# A minibinder on a pentapeptide repeat protein

The surface our binder covers is a run of neighbouring loops on a pentapeptide repeat-containing protein from Pseudomonas. Arginines, asparagines and a histidine make one side polar and positively charged, while valines, glycines and threonines offer places to pack further along. The binder, a 90-residue helical protein, lays its second helix across these loops.

Target: MITLYFETGEAVQYSCDSFVGLNFNGASLHRAIFQGLDVSNANFANANLRNAIFDFAILSGSCMSNAALMNATLTCAKMEGVDLSGAIAVGAVFAGANLSMSNLKNVDVRGACFKGANLCGANFLVEQIEESDLSGAQYDSETVWPNGFKPALHGAIKI

Starting binder: MTEESILEMMEGFTNEDKIIYIIRQLKLELGITYIDPEDRDYSKYSDGEKRSLLAQAYKLLDAVDKGEISDEEFEKKFKKMLKKLVEFMQ

Structure prediction before any mutation:
């Protein structure tokens, strides 16, 4: 039995031993607390993750396609290879997150923070990129940017 | 971001979403991602202007969660907090 806690004080029990690989497709996870948890290879596709907390979580290989991530916080989360395609990440915090090789195609990033995030190899064909904070974000020659966007002019660092 | 651009971004946000945005941004300004259990000791104060605003924001969130605040009262408090947040972000 494992328990997921919410900021509201609610809790949900699952009859399994780990969140790894768990299927949360379409789940109602508003304000859920995943901080520091191993949720690698989990399916969060279409989930309501508004205001959820993933700080320091392990999300490597997870799917978050079309998830609602408004105001979610993923500070220093390990998100290597995460599929975020089509998510709504308005106001989300990815400060220091490892987003290497992740897919952010068509993500709405208005007001999102990527300070110090690792974007190397990421598909960063996001929407509203001018309204995001890329200060200190790291990228490489494999990172894909919206046409005409110059990440170095926005404080990102090529490595 | 300016106050105006943040308000435009928030079109369609619930009151809960609005106040949680302020909380997330204040934590960024304070370098806080989670309450550090080892920082629970004693003589530490939350007297700074940013910490005071964060405490007020959590109080407002509690009022929203309990349904104990009208939209009109929320909007007044929220806009006041947002103006202060924008000042801190500069």
């Amino acid at each position: 039995m494992i328990t997921l806690y919410f900021e509201t004080g609610e809790a949900v029990q699952y009859s399994c031993d780990s969140f790894v690989g768990l299927n949360f497709n379409g789940a109602s996870l508003h304000r859920a607390i995943f901080q520091g948890l191993d949720v690698s290879n989990a399916n969060f596709a279409n989930a309501n993750l508004r205001n959820a907390i993933f700080d320091f979580a392990i999300l490597s290989g997870s799917c978050m396609s079309n998830a609602a991530l408004m105001n979610a916080t993923l500070t220093c989360a390990k998100m290597e290879g995460v599929d975020l395609s089509g998510a709504i990440a308005v106001g989300a915090v990815f400060a220091g997150a490892n987003l290497s090789m992740s897919n952010l195609k068509n993500v709405d990033v208005r007001g999102a923070c990527f300070k110090g995030a690792n974007l190397c190899g990421a598909n960063f064909l996001v929407e509203q990129i001018e309204e995001s904070d890329l200060s200190g974000a790291q990228y490489d020659s494999e990172t894909v940017w919206p046409n005409g966007f110059k990440p170095a002019l926005h404080g990102a660092i090529k490595i | 971001m300016t106050e105006e651009s943040i308000l435009e971004m928030m079109e369609g946000f619930t009151n809960e979403d609005k106040i949680i945005y302020i909380i997330r941004q204040l934590k960024l300004e304070l370098g806080i991602t989670y309450i550090d259990p080892e920082d629970r000791d004693y003589s530490k104060y939350s007297d700074g202007e940013k910490r005071s605003l964060l405490a007020q924001a959590y109080k407002l969130l509690d009022a929203v969660d309990k349904g104990e605040i009208s939209d009109e009262e929320f909007e007044k408090k929220f806009k006041k907090m947002l103006k202060k947040l924008v000042e801190f972000m500069q």

Every structure and binding outcome here comes from prediction, and none from measurement. Each trial mutates the binder and compares it with the reference, the best design so far.

## Helices 2 and 3

Q: What does Q25->E, in helix 2, do to the interaction with the target?

A: It is predicted to loosen it greatly. The glutamine grazes target G91 and V93, the glutamate only G111, and binder R24 loses its salt bridge to target E7. The added charge may be unwelcome, but such faint contacts hardly explain the drop.

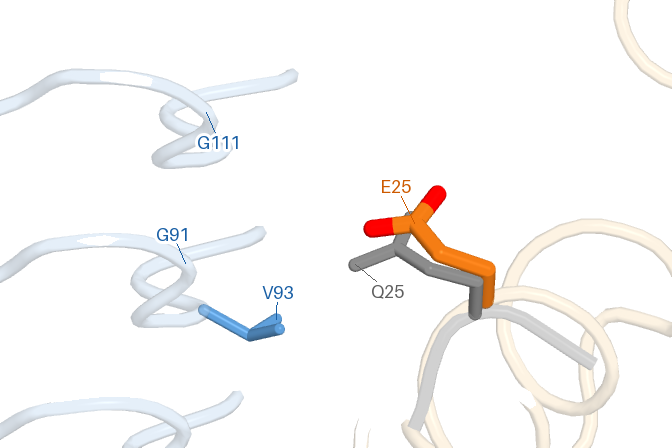
Q25->E near target G91, V93 and G111, with the old side chain gray, the new one orange and target residues blue. Each close-up shows one of several predicted models, with close polar atoms joined by dashes; a bond that most other predictions lack is treated as absent in the text.

Q: Is L61->A with D65->F, in helix 3, an improvement over the reference?

A: No, it is a long step backward in predicted binding. Both original residues meet target R31, the leucine by packing and the aspartate through a salt bridge. Alanine loses touch, and phenylalanine packs there but cannot pair with the charge. Either loss could be responsible.

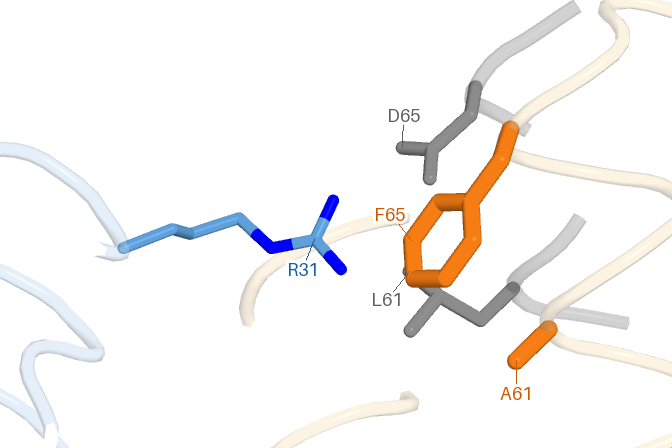
L61->A and D65->F beside target R31.

Q: Is R24->N with I35->P an upgrade or a downgrade?

A: A predicted upgrade, and our new reference. In helix 2, asparagine gives up the arginine's bonds to target E7 and the N51 backbone, but still bonds to the N71 backbone and packs on T73. Binder E16 gains packing on target R31 and a hydrogen bond to N51. Perhaps the shorter residue lets the helix settle. Loop position 35 makes no steady contact either way, yet proline could shape the loop, so we cannot divide the credit.

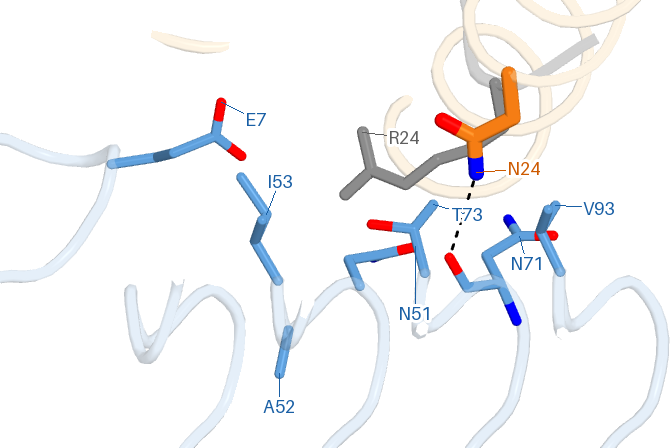
R24->N among target E7, N51, N71, T73 and their neighbours.

## The edges and the arginine patch

Q: How does E75->D, in helix 4, affect the interaction?

A: Predicted binding holds. Neither acid has steady contact with the target, and the charge is unchanged. We keep the reference.

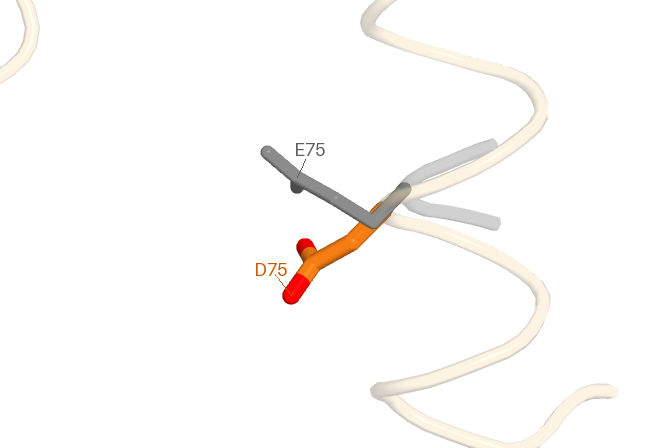
E75->D, with no target residue close enough to draw.

Q: Does M1->L, at the N-terminus, improve on the reference?

A: No, it is predicted to be on par. Leucine loses the methionine's packing on target G111, and binder Y21 leaves target G91. Both contacts appear dispensable.

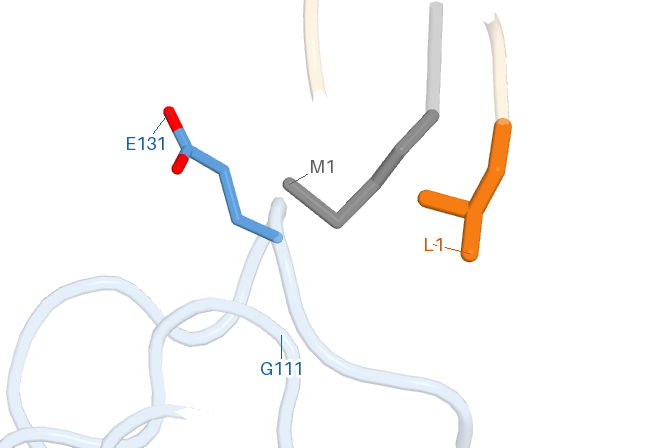
M1->L near target G111 and E131.

Q: Do E8->P and D65->G move binding up or down?

A: Down, in the prediction. Glycine removes the salt bridge to target R31, binder L61 stops packing there, and binder E16 loses its bond to target N51. Position 8 has no steady contact before or after, but proline and glycine both tend to destabilize helices, so either mutation may contribute.

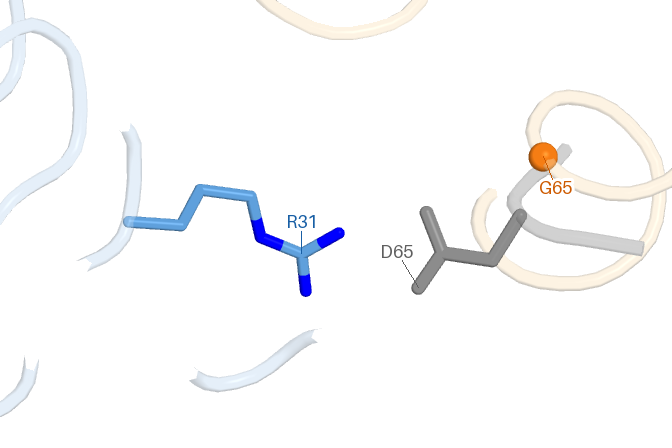
D65->G beside target R31.

Q: What do F13->Y and D17->M do to the interaction?

A: They are expected to loosen it sharply, and the pose shifts. In the loop before helix 2, tyrosine trades packing on target M70 and V90 for a hydrogen bond to the V90 backbone. Methionine at 17 packs on target R50 and M70 and keeps the backbone bond to N71, but forfeits the salt bridge to R50 and the hydrogen bond to N51. Leaving those polar partners unsatisfied is a plausible cost, though the tyrosine may share the blame.

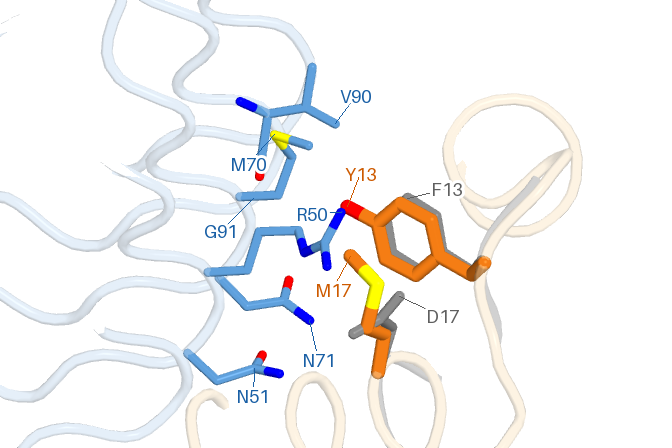
F13->Y and D17->M against target R50, N51, M70, N71 and V90.

## Helix 2 and its flanking loops

Q: Is T33->I, in the loop after helix 2, an improvement?

A: Yes, predicted binding improves, and this becomes the reference. Threonine only brushes target F56 and T75, whereas isoleucine packs on T75. It keeps the branched shape but is larger and nonpolar, which probably helps it cover that threonine's methyl group.

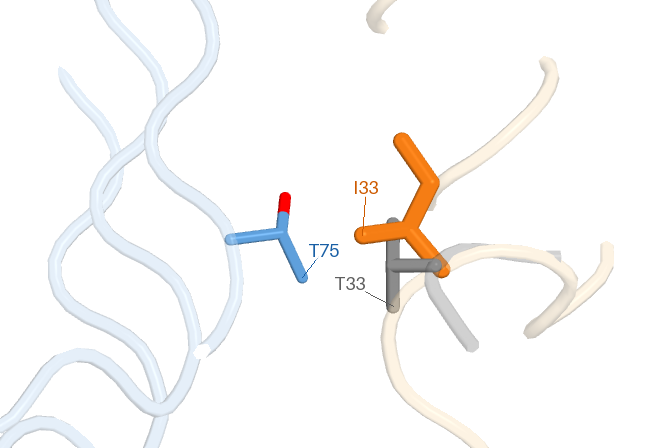
T33->I beside target T75.

Q: Is F13->M an upgrade or a downgrade?

A: Neither; the prediction is a sideways move. Methionine keeps the packing on target M70 and lets go of V90, so another nonpolar side chain seems adequate. Binder E16 also loses a salt bridge to target R50 that it has in the reference, with no evident net cost.

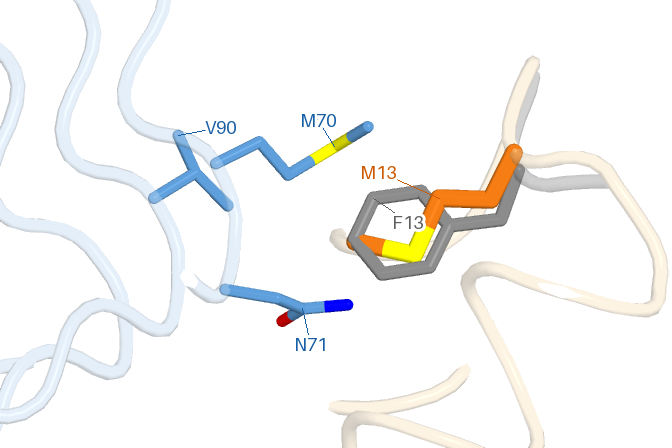
F13->M near target M70, N71 and V90.

Q: What does I20->Y, in helix 2, do to the interaction?

A: Nothing notable in the prediction. Tyrosine keeps the packing on target R31 and N51, extends it to E7 and N71, and hydrogen-bonds to E7 and R31, while binder E16 again loses target R50. More contacts need not make a better design, and the isoleucine stays.

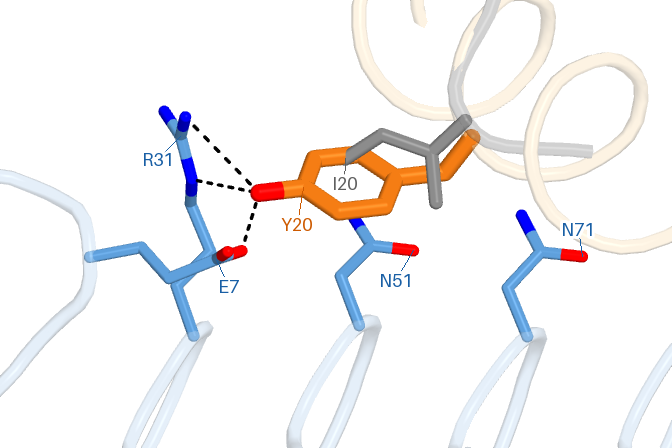
I20->Y among target E7, R31, N51 and N71.

Q: Does P37->T with E38->K beat the reference?

A: No, computed binding is level. Neither loop position holds the target before or after, even with a charge reversed. Nearby, binder Y34 gains packing on target T75 and C76, without net benefit.

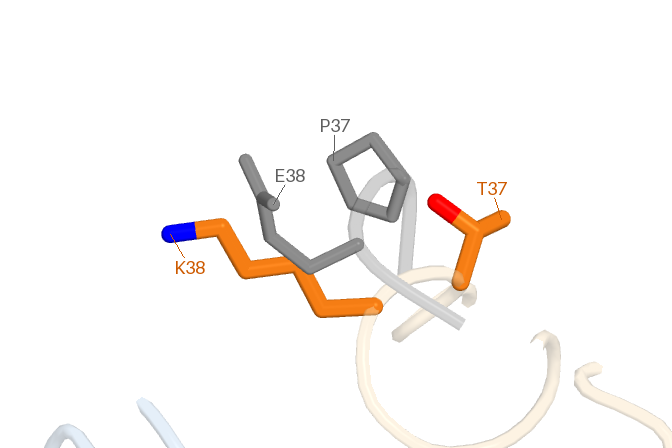
P37->T and E38->K, with no target residue near enough to show.

Q: Is pairing I20->Y with P37->T a step up or down?

A: Neither, by prediction. Tyrosine again hydrogen-bonds to target E7 and R31, and position 37 stays out of contact. Mutations already tolerated in separate trials add up to no gain.

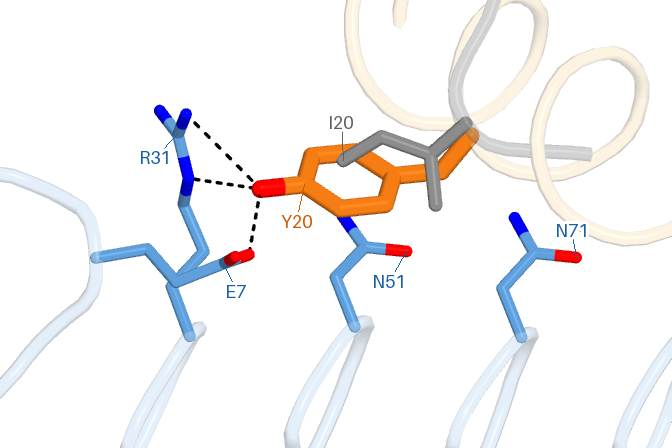
I20->Y beside target E7, R31, N51 and N71.

Q: What does N24->D do to the interaction?

A: It is predicted to loosen it. Aspartate packs on target T73 but loses the bond to the N71 backbone, and binder E16 loses its packing on target R31 and its bond to N51. Asparagine and the earlier arginine can both donate a hydrogen bond to a backbone carbonyl. Aspartate cannot, which is the likely trouble.

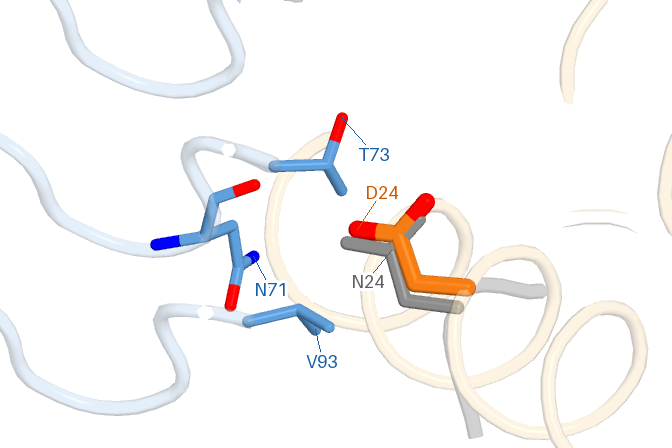
N24->D near target N71, T73 and V93.

## The outer helices and the binding face

Q: Is M81->I, in helix 4, an improvement?

A: No, the two are predicted to bind about equally. One nonpolar residue replaces another, and neither makes steady contact with the target.

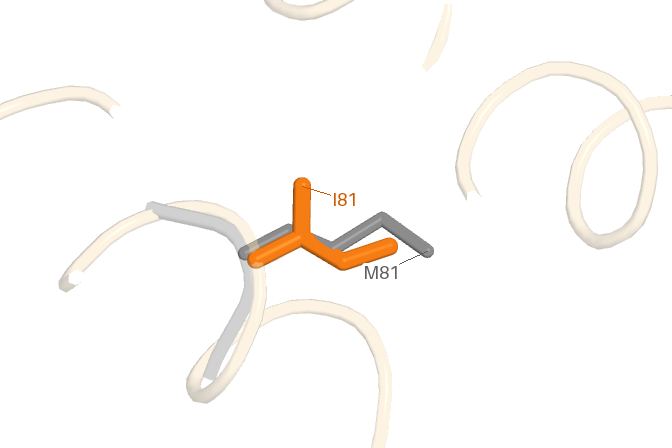
M81->I, with no target residue close enough to appear.

Q: Is M9->Q with I33->T an upgrade or a downgrade?

A: A large predicted downgrade. In helix 1, glutamine packs on target V90 and R110 just as methionine does, while the restored threonine only skims T75 and A95. Undoing the gain at 33 presumably accounts for some of the loss. A polar amide against valine may add to it, but the contacts do not show that.

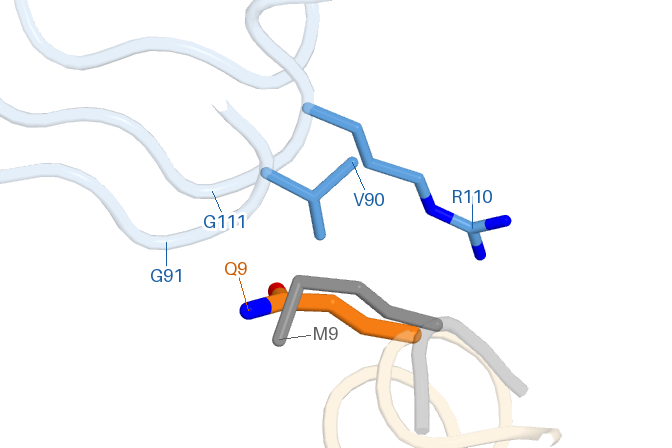
M9->Q near target V90, G91, R110 and G111.

Q: How do F13->M and L28->N affect the interaction?

A: They weaken it in the prediction. Methionine again packs on target M70. In helix 2, leucine packs on target V93 and C113, whereas asparagine merely grazes them and A95. Since F13->M alone is neutral, suspicion falls on position 28, where a polar amide faces a nonpolar patch.

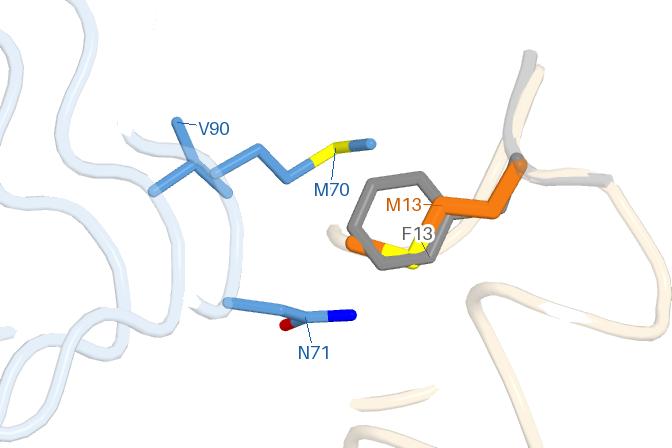
F13->M near target M70, N71 and V90.

Q: Do E16->S and D17->N, in helix 2, improve on the reference?

A: No, they are a major predicted setback, and the variant cannot be placed on the target with confidence. In the reference, these acids together form salt bridges to target R31 and R50 and hydrogen bonds to H30, N51 and the N71 backbone. Removing both charges probably takes away an anchor, though we cannot separate their roles.

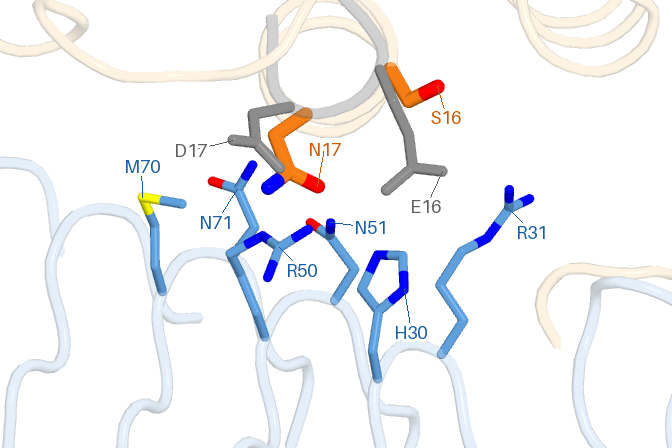
E16->S and D17->N near target H30, R31, R50 and N51, with the variant laid onto the reference's pose.

Q: Is M9->W with Y34->D an upgrade or a downgrade?

A: A downgrade in modelled binding. Tryptophan extends the methionine's packing from target V90 and R110 to G91 and G111. In the loop, aspartate loses the tyrosine's faint touch on target K115. The ring may be too bulky, or the loop may need its tyrosine; the contacts do not decide it.

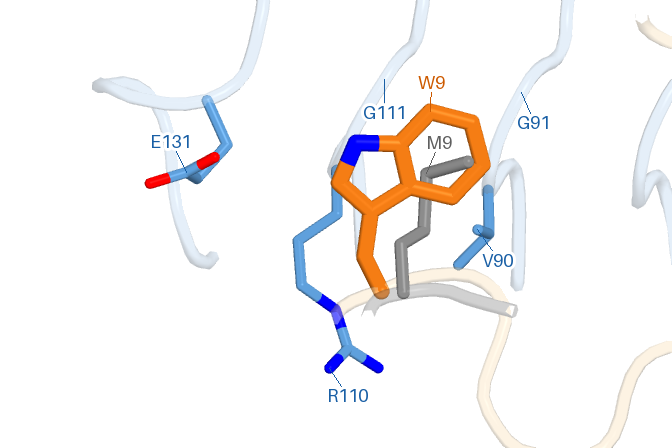
M9->W among target V90, G91, R110, G111 and E131.

## What this target wants

The best design carries R24->N, T33->I and I35->P. It is predicted to bind far better than the starting binder, with a confidently modelled interface.

Final binder: MTEESILEMMEGFTNEDKIIYIINQLKLELGIIYPDPEDRDYSKYSDGEKRSLLAQAYKLLDAVDKGEISDEEFEKKFKKMLKKLVEFMQ

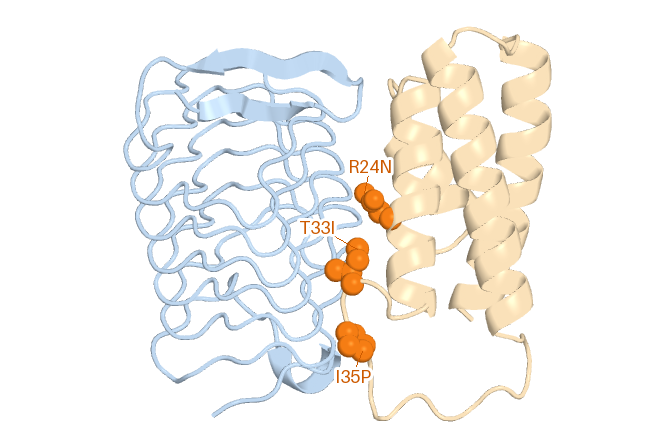
The final complex, with the target pale blue, the binder pale orange and side chains that differ from the start as orange spheres.

The predictions favor acids facing the target's arginines: binder E16 and D17 at target R31 and R50, and binder D65 at R31. Every variant that removes one of them fares worse, though each also carries a second mutation. At binder position 24, they favor a hydrogen-bond donor for the target's N71 backbone, with asparagine in the best design.

Around those polar contacts they favor nonpolar packing: binder I33 on target T75, L28 on V93 and C113, M9 on V90 and R110, and phenylalanine or methionine at 13 on M70. Binder position 20 accepts isoleucine or tyrosine.

They argue against acids at binder positions 24 and 25 and, less directly, against polar residues at 9 and 28. The mutations tried at binder positions 1, 37, 38, 75 and 81 make little predicted difference.